# Designing a minibinder for a Phytophthora jacalin-type lectin domain

The target was a jacalin-type lectin domain-containing protein from Phytophthora.

Target sequence: MKFLLQALAMAALVATGAAELPDGVVLSQTYGGPHGNKYSDVDIVKPGQVVKSITIRTGQRVNGVGIQIEGQEPLYHGGRGGDSNTLTLGKDEHVTSMEAHWDEQHSHTRIFFINFTTNAYNSIAGGTPMTDPALIGKTTAGKGYQLGGFDGYAGKELDSVAALWTRINADDGSSAADDQ

Starting binder sequence: QEELKGTKPLSEEDQKVAKLLLKKHPGNPFLKAFFREKDGKYYVPKDANEAFKELREEAKKLQ

Here is the predicted structure of the unmutated complex.
């Protein structure tokens, strides 16, 4: 499956991947650097998935991100360092915003801070925030979409991250007639 | 100098890849972290081979 994943991830990396993604899946711009190994949840996510929780592992920087989808093995990308923190989502609660800050240290660009916010105004965040606007990115779900997974590069720490936004309803029947 | 530490220069063919992608997606922070420019030439991190493979394939689709 690596060829399909690579094509979808590339399109997302340069902000053109929405045209080649499955229906009901949108990939945000990628924040951070290109080091580490490729990871992607694109073959796992589906419209209508029920997301149970979001996990981050952080210390001075972000070590990794994880997501638990009902009925599936928990997903995690990154290393085992830092402290683990989990935001459990309630009924009809969805993550609708991801804010990521990056910086270069010792010729390595990676994620230093991450913050997820839900439609119920709950949040989970960790790492060391940047103050330079050029090092801060924020992506938000479109109407009817939720965070369903991640795409990016990681190793012992999270080198880069993009949000996979998935349609909350499994079958919209009419596609995008009312959602446009 | 030190900004290029841990990088390697791109071949002439891959310089075209960098220019095409950066032109298509101006201001993309991931591409800026990936393609480093000095004296009109682009360099990439030596440890980003998977990312560059993917970027090269996407650039082919744009030509």
């Amino acid at each position: 499956m690596k060829f399909l994943l690579q094509a979808l991830a590339m399109a997302a990396l340069v902000a053109t991947g929405a045209a080649e993604l499955p229906d009901g899946v949108v990939l945000s711009q990628t924040y951070g650097g290109p080091h580490g190994n490729k990871y992607s949840d694109v073959d796992i996510v589906k419209p209508g998935q029920v997301v149970k929780s979001i996990t981050i592992r952080t210390g001075q920087r972000v070590n990794g991100v994880g997501i638990q989808i009902e009925g599936q093995e928990p997903l995690y990308h990154g290393g085992r360092g830092g402290d683990s923190n989990t935001l459990t989502l309630g009924k009809d609660e969805h993550v609708t915003s991801m804010e990521a800050h990056w910086d270069e240290q010792h010729s390595h660009t990676r994620i230093f801070f991450i913050n997820f916010t839900t439609n119920a105004y709950n949040s989970i965040a960790g790492g060391t925030p940047m103050t330079d606007p050029a090092l801060i990115g924020k992506t938000t779900a479109g109407k009817g979409y939720q965070l369903g997974g991640f795409d990016g590069y990681a190793g012992k720490e999270l080198d880069s991250v993009a949000a996979l936004w998935t349609r909350i309803n499994a079958d919209d029947g009419s596609s995008a007639a009312d959602d446009q | 100098q030190e900004e290029l530490k841990g990088t390697k220069p791109l071949s002439e063919e891959d310089q075209k890849v960098a220019k095409l992608l950066l032109k298509k997606h101006p201001g993309n922070p991931f591409l800026k972290a990936f393609f480093r420019e000095k004296d009109g030439k682009y360099y990439v991190p030596k440890d980003a081979n998977e990312a560059f493979k993917e970027l090269r394939e996407e650039a082919k689709k744009l030509q």

Every structure and every effect on binding described here was a computed prediction, not a measurement.

1. The first trial changed the binder's Lys5 to Glu and Phe34 to Met, and predicted affinity increased greatly. The starting binder had no reliable placement on the target. Now Glu5, in a loop, formed a backbone hydrogen bond with the target's Ser107, and Met34, in the second helix, rested against the target's Pro34. Either replacement could have been responsible, and both entered the working design.

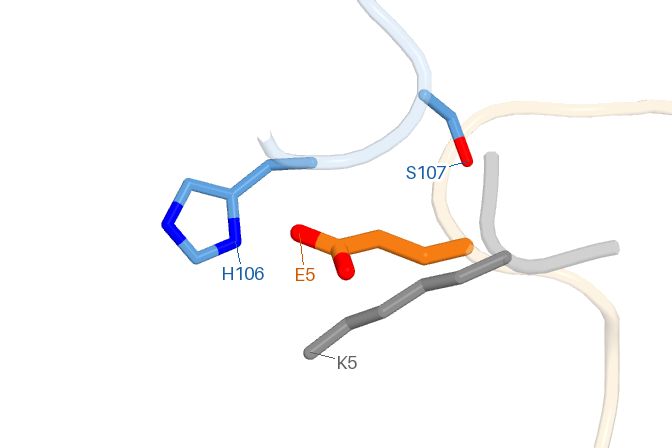
Lys5 to Glu near the target's His106 and Ser107, with the old side chain gray, the new one orange and target residues blue. These views use one predicted model apiece and draw its polar contacts as dashes; some don't hold up in repeat predictions, and the text doesn't count them.

2. Next came Phe30 to Arg and Glu58 to Phe, which ranked far lower. Phe30, in the second helix, had nestled against the target's Thr30, Gly33, Pro34, Tyr153 and Ser160, while Glu58, in the third, only grazed its Val14. The variant could not be placed reliably. Putting a charge in that largely uncharged site was the likelier problem, though it was not tested alone.

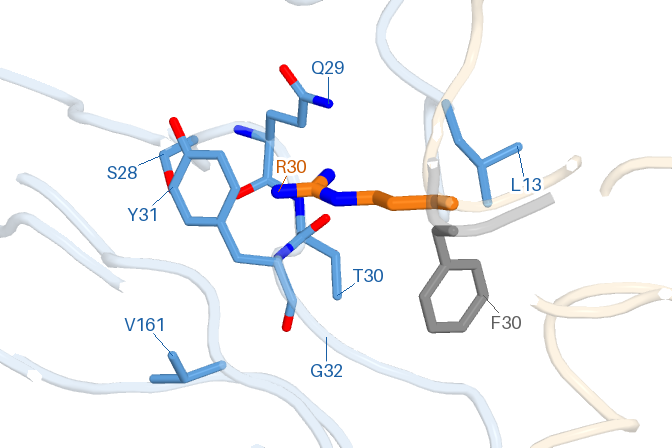
Phe30 to Arg, laid onto the earlier pose, near the target's Gln29, Thr30, Tyr31 and Gly32.

3. Glu5 to Phe with Ala33 to Ser was expected to hurt binding severely. Phe5 touched the target's Ser107 without the backbone hydrogen bond. Ser33, in the second helix, kept alanine's contact with the target's Thr109 and bonded to the backbone of its Gly32. But the binder moved, and its third helix lost contacts with the target's Pro34, Lys38 and Tyr153. New contacts near the target's N-terminus apparently did not compensate.

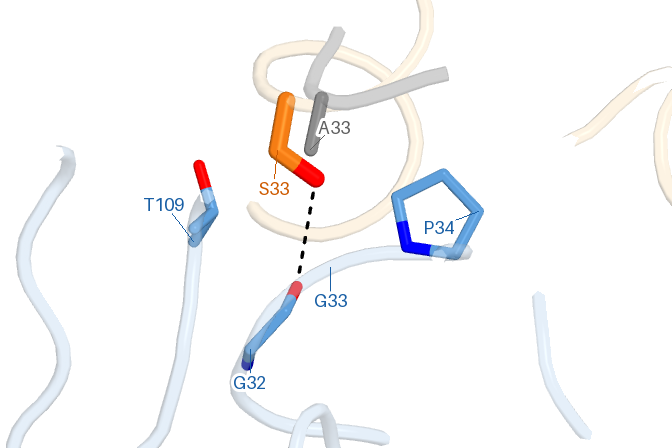
Ala33 to Ser beside the target's Gly32, Gly33, Pro34 and Thr109.

4. With Glu5 to Ser and His25 to Phe, the binder ranked worse. Ser5 lost the bond to the target's Ser107. In another binder loop, His25 had only brushed the target's Ala11 and Leu13, whereas Phe25 lay against its Ala7, Leu8 and Ala11. Again the binder moved, and the added hydrophobic contact came with no net benefit.

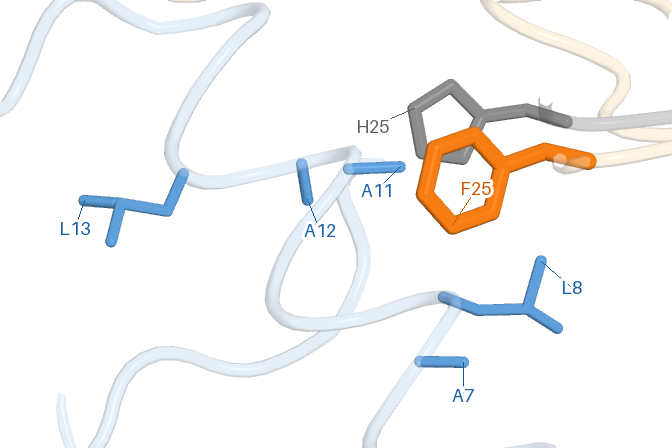
His25 to Phe near the target's Ala7, Leu8, Ala11 and Leu13.

5. A single replacement in the second helix, Leu31 to Phe, was expected to reduce affinity. Leucine had made no lasting contact with the target, while the larger ring reached its Ala15. The binder also gained contacts with the target's Leu8, Ala12 and Thr16. These gains did not explain the decline, but showed that more contact need not mean a better prediction.

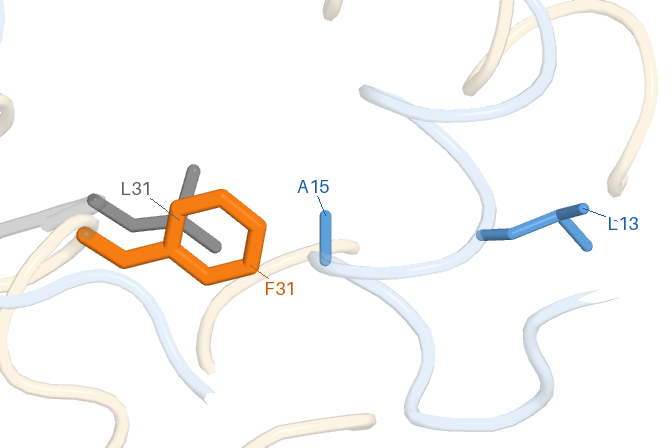
Leu31 to Phe near the target's Leu13 and Ala15.

6. Predicted affinity decreased sharply with Phe30 to Leu and Glu54 to Gln. Glu54, in the third helix, had formed a salt bridge with the target's Lys38 and a hydrogen bond with its Tyr153. The variant gave up that charge along with the ring at position 30, and it found no dependable binding position. Either loss might have sufficed.

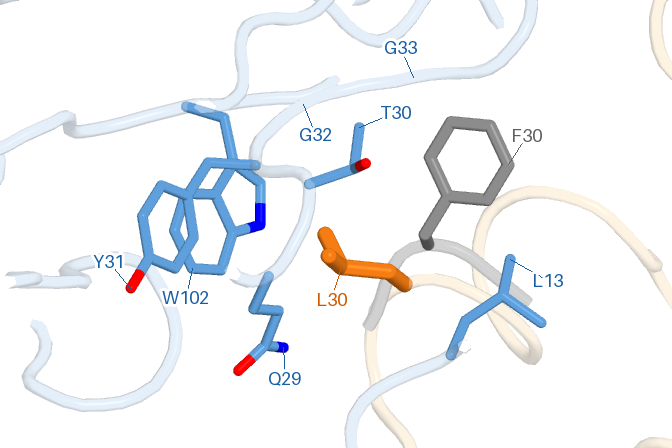
Phe30 to Leu, laid onto the earlier pose, near the target's Thr30, Tyr31, Gly32 and Gly33.

7. On its own, Phe30 to Ile ranked far worse. The binder no longer settled convincingly on the target, and this time one replacement was responsible. Isoleucine is hydrophobic but smaller and branched, so the surface around the target's Gly33 and Pro34 probably needed a broad, flat ring. Glycine leaves the backbone exposed, letting such a ring lie close.

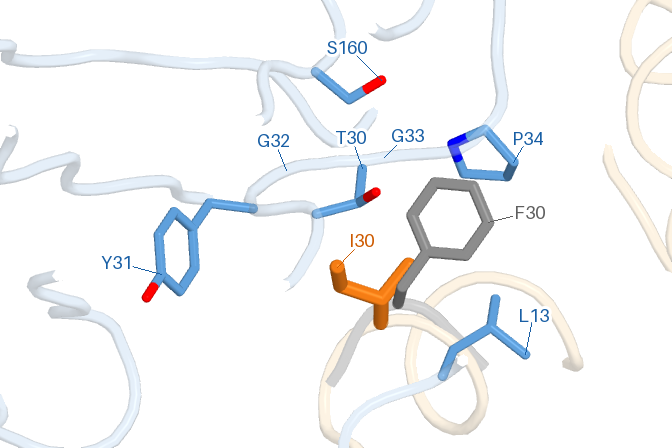
Phe30 to Ile, laid onto the earlier pose, near the target's Thr30, Gly33, Pro34 and Ser160.

8. His25 to Phe was then combined with Phe30 to His, and the pair was expected to reduce affinity greatly. No trustworthy arrangement of the two proteins emerged. Phe25 had been compatible with docking in trial 4, so suspicion fell on His30. Its ring is flat but smaller and more polar, suggesting that aromatic character alone was not enough.

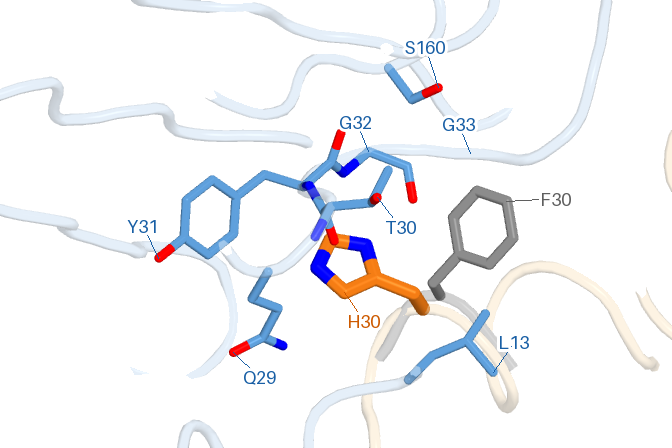
Phe30 to His, laid onto the earlier pose, near the target's Thr30, Gly32, Gly33 and Ser160.

9. The binder carrying Met34 to Leu and Glu54 to Ile ranked much lower. Its placement became uncertain. Leucine may have fitted the target's Pro34 less well than flexible methionine, and isoleucine could offer neither a charge to the target's Lys38 nor a hydrogen bond to its Tyr153. The two effects could not be separated.

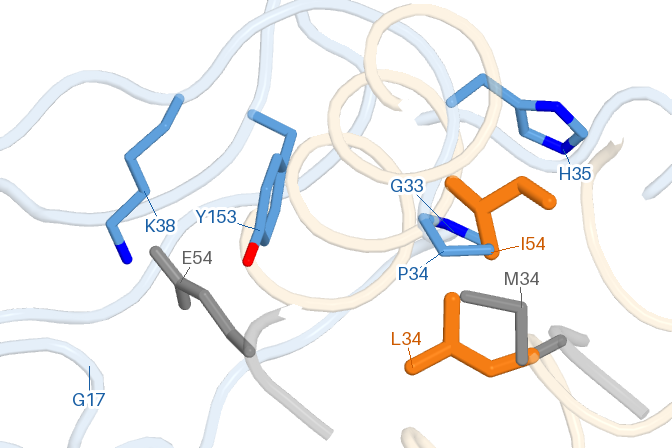
Glu54 to Ile and Met34 to Leu, laid onto the earlier pose, near the target's Pro34, Lys38 and Tyr153.

10. Arg36 to Phe together with Ala51 to Gly was expected to hurt considerably. Arg36, on the second strand, had formed a salt bridge with the target's Glu104 and bonded to the backbone of its Ser107. Ala51, in the third helix, had sat against the target's Pro34 and Tyr153. The variant had no credible docking position. Phenylalanine cannot make those polar bonds, and glycine removes a methyl group and tends to loosen helices, so both may have contributed.

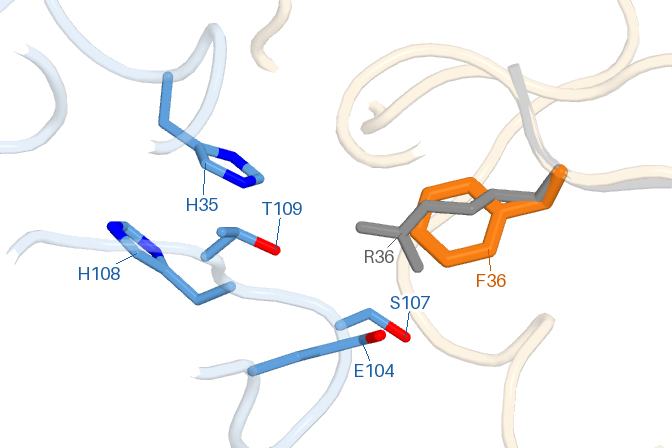
Arg36 to Phe, laid onto the earlier pose, near the target's Glu104, Ser107 and Thr109.

11. Changing Phe52 to Leu in the third helix was expected to enhance affinity. Neither residue touched the target consistently, so the contacts offered no explanation, though an effect on the binder's own packing was possible. Leu52 joined the working design.

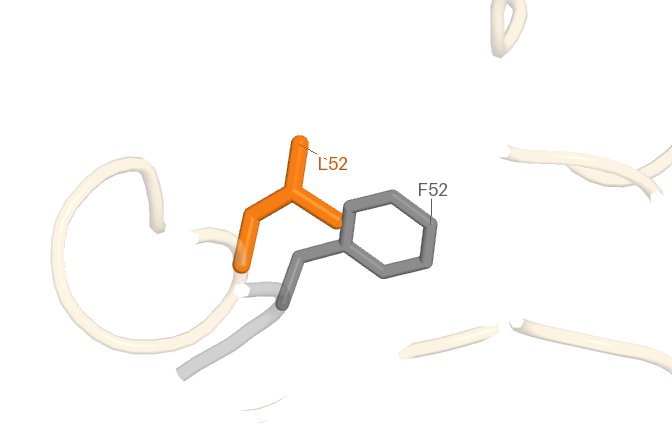
Phe52 to Leu, with no target residue close enough to be drawn.

12. For Met34 to Ile with Glu58 to Arg, predicted affinity decreased. Ile34 still met the target's Pro34. Glu58 had skimmed the target's Met10, while Arg58 leaned on its Ala11, and the binder's Glu54 regained its salt bridge to the target's Lys38, which had lapsed in the working design. Nothing in these contacts accounted for the drop.

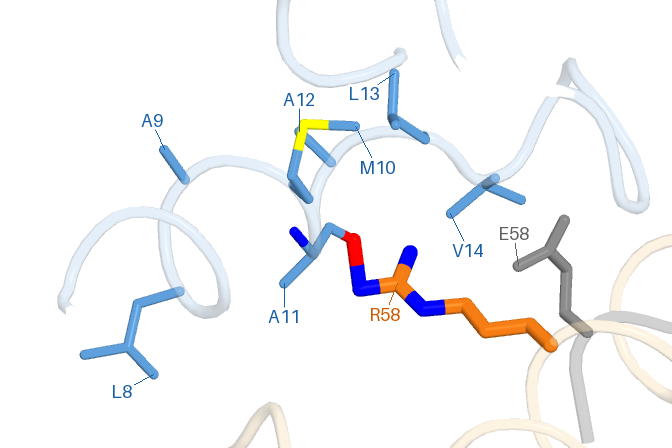
Glu58 to Arg near the target's Met10, Ala11 and Val14.

13. Two loop replacements, Glu3 to Asn and Glu5 to Asp, ranked higher. Glu3 had made a backbone hydrogen bond with the target's Ser107, whereas Asn3 bonded to both its Ser107 and Glu104. Asp5 preserved the backbone bond to Ser107. The binder's Glu54 recovered its salt bridge, although Arg36 lost its bond to the target's backbone. A neutral amide plausibly suited the acidic Glu104 better than another acid, but neither replacement was isolated. Both were carried into the working design.

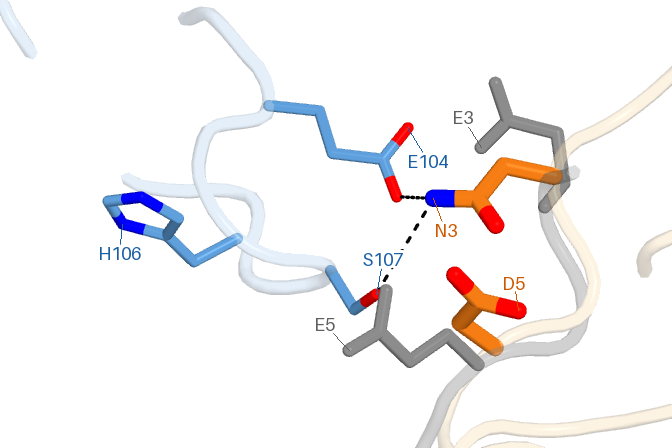
Glu3 to Asn and Glu5 to Asp beside the target's Glu104, His106 and Ser107.

14. The charge reversal Arg36 to Glu ranked lower. The salt bridge to the target's Glu104 vanished, and Glu36, probably repelled, found no stable partner. The binder also lost the bonds from Asn3 to Glu104, Asp5 to Ser107 and Asp47 to the target's His35, although its Lys46 gained a backbone bond to His35. The arginine seemed to support a wider polar network.

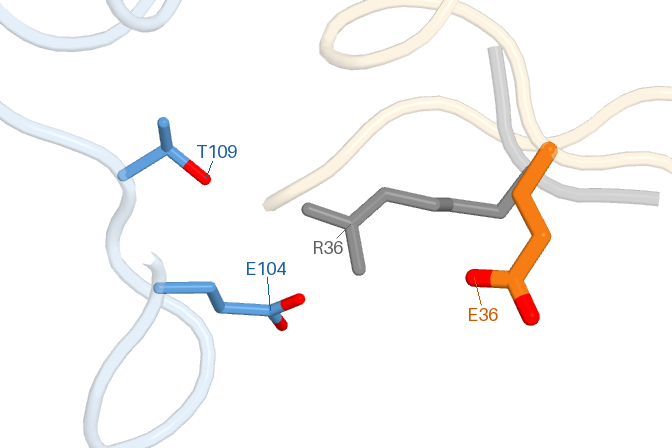
Arg36 to Glu near the target's Glu104 and Thr109.

15. Ala33 to Tyr with Glu50 to Ile was expected to hurt binding badly. Tyr33 kept the contact with the target's Thr109 and added packing and a hydrogen bond with its Trp102. Ile50, in the third helix, still touched the target's Asn37 but lost glutamate's bond to the backbone of its Lys38. The binder's Asn3, Phe30 and Pro45 also lost contacts with Glu104, Ser160 and Pro34, respectively. Crowding by tyrosine, the missing bond, or both may have been the cause.

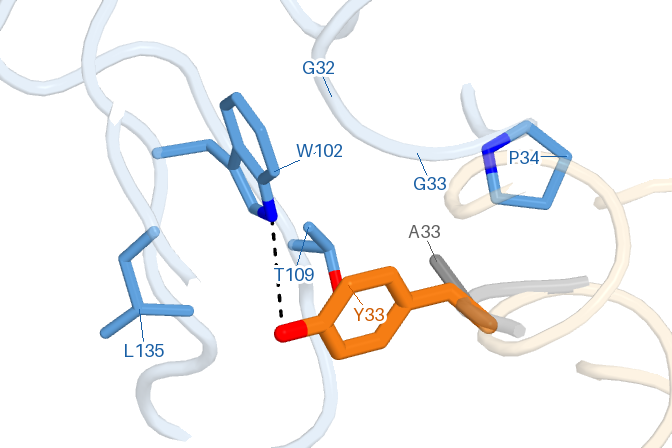
Ala33 to Tyr near the target's Pro34, Trp102 and Thr109.

The best design overall came from trial 13. It carried Asn3, Asp5, Met34 and Leu52, ranked far above the start, and had a confidently predicted interface.

Final binder sequence: QENLDGTKPLSEEDQKVAKLLLKKHPGNPFLKAMFREKDGKYYVPKDANEALKELREEAKKLQ

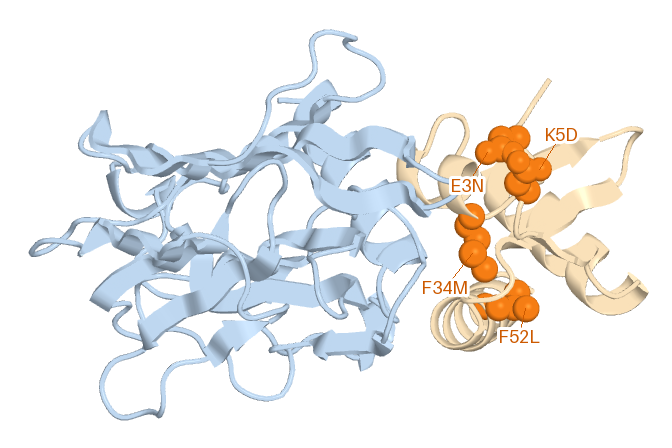
The final complex, with the target pale blue, the binder pale orange and side chains that differ from the start as orange spheres.

The predictions favored a nonpolar center around the target's Gly33 and Pro34. The binder's Phe30 was the clearest requirement, since every variant lacking that large hydrophobic ring lost its placement. Met34, Pro45, Ala48 and Ala51 also surrounded the target's Pro34, while Pro29 met its Gln29 and Trp102, and a small Ala33 met its Thr109. Methionine at 34 and alanine at 33 and 51 were preferred, though only in paired replacements.

Around that center, the predictions favored matched polar groups. The target's Glu104 and Ser107 were served by a positive Arg36, a neutral Asn3 and the backbone of an acidic residue at 5. The binder's Asp47 bonded to the target's His35, and Glu50 and Glu54 engaged its Lys38 and Tyr153, although those glutamates were never tested alone. Away from the interface, leucine was preferred to phenylalanine at 52.

The predictions argued against replacing Phe30, placing an acid at 36, stripping away those polar partners, or adding bulk merely to reach the target's N-terminal stretch.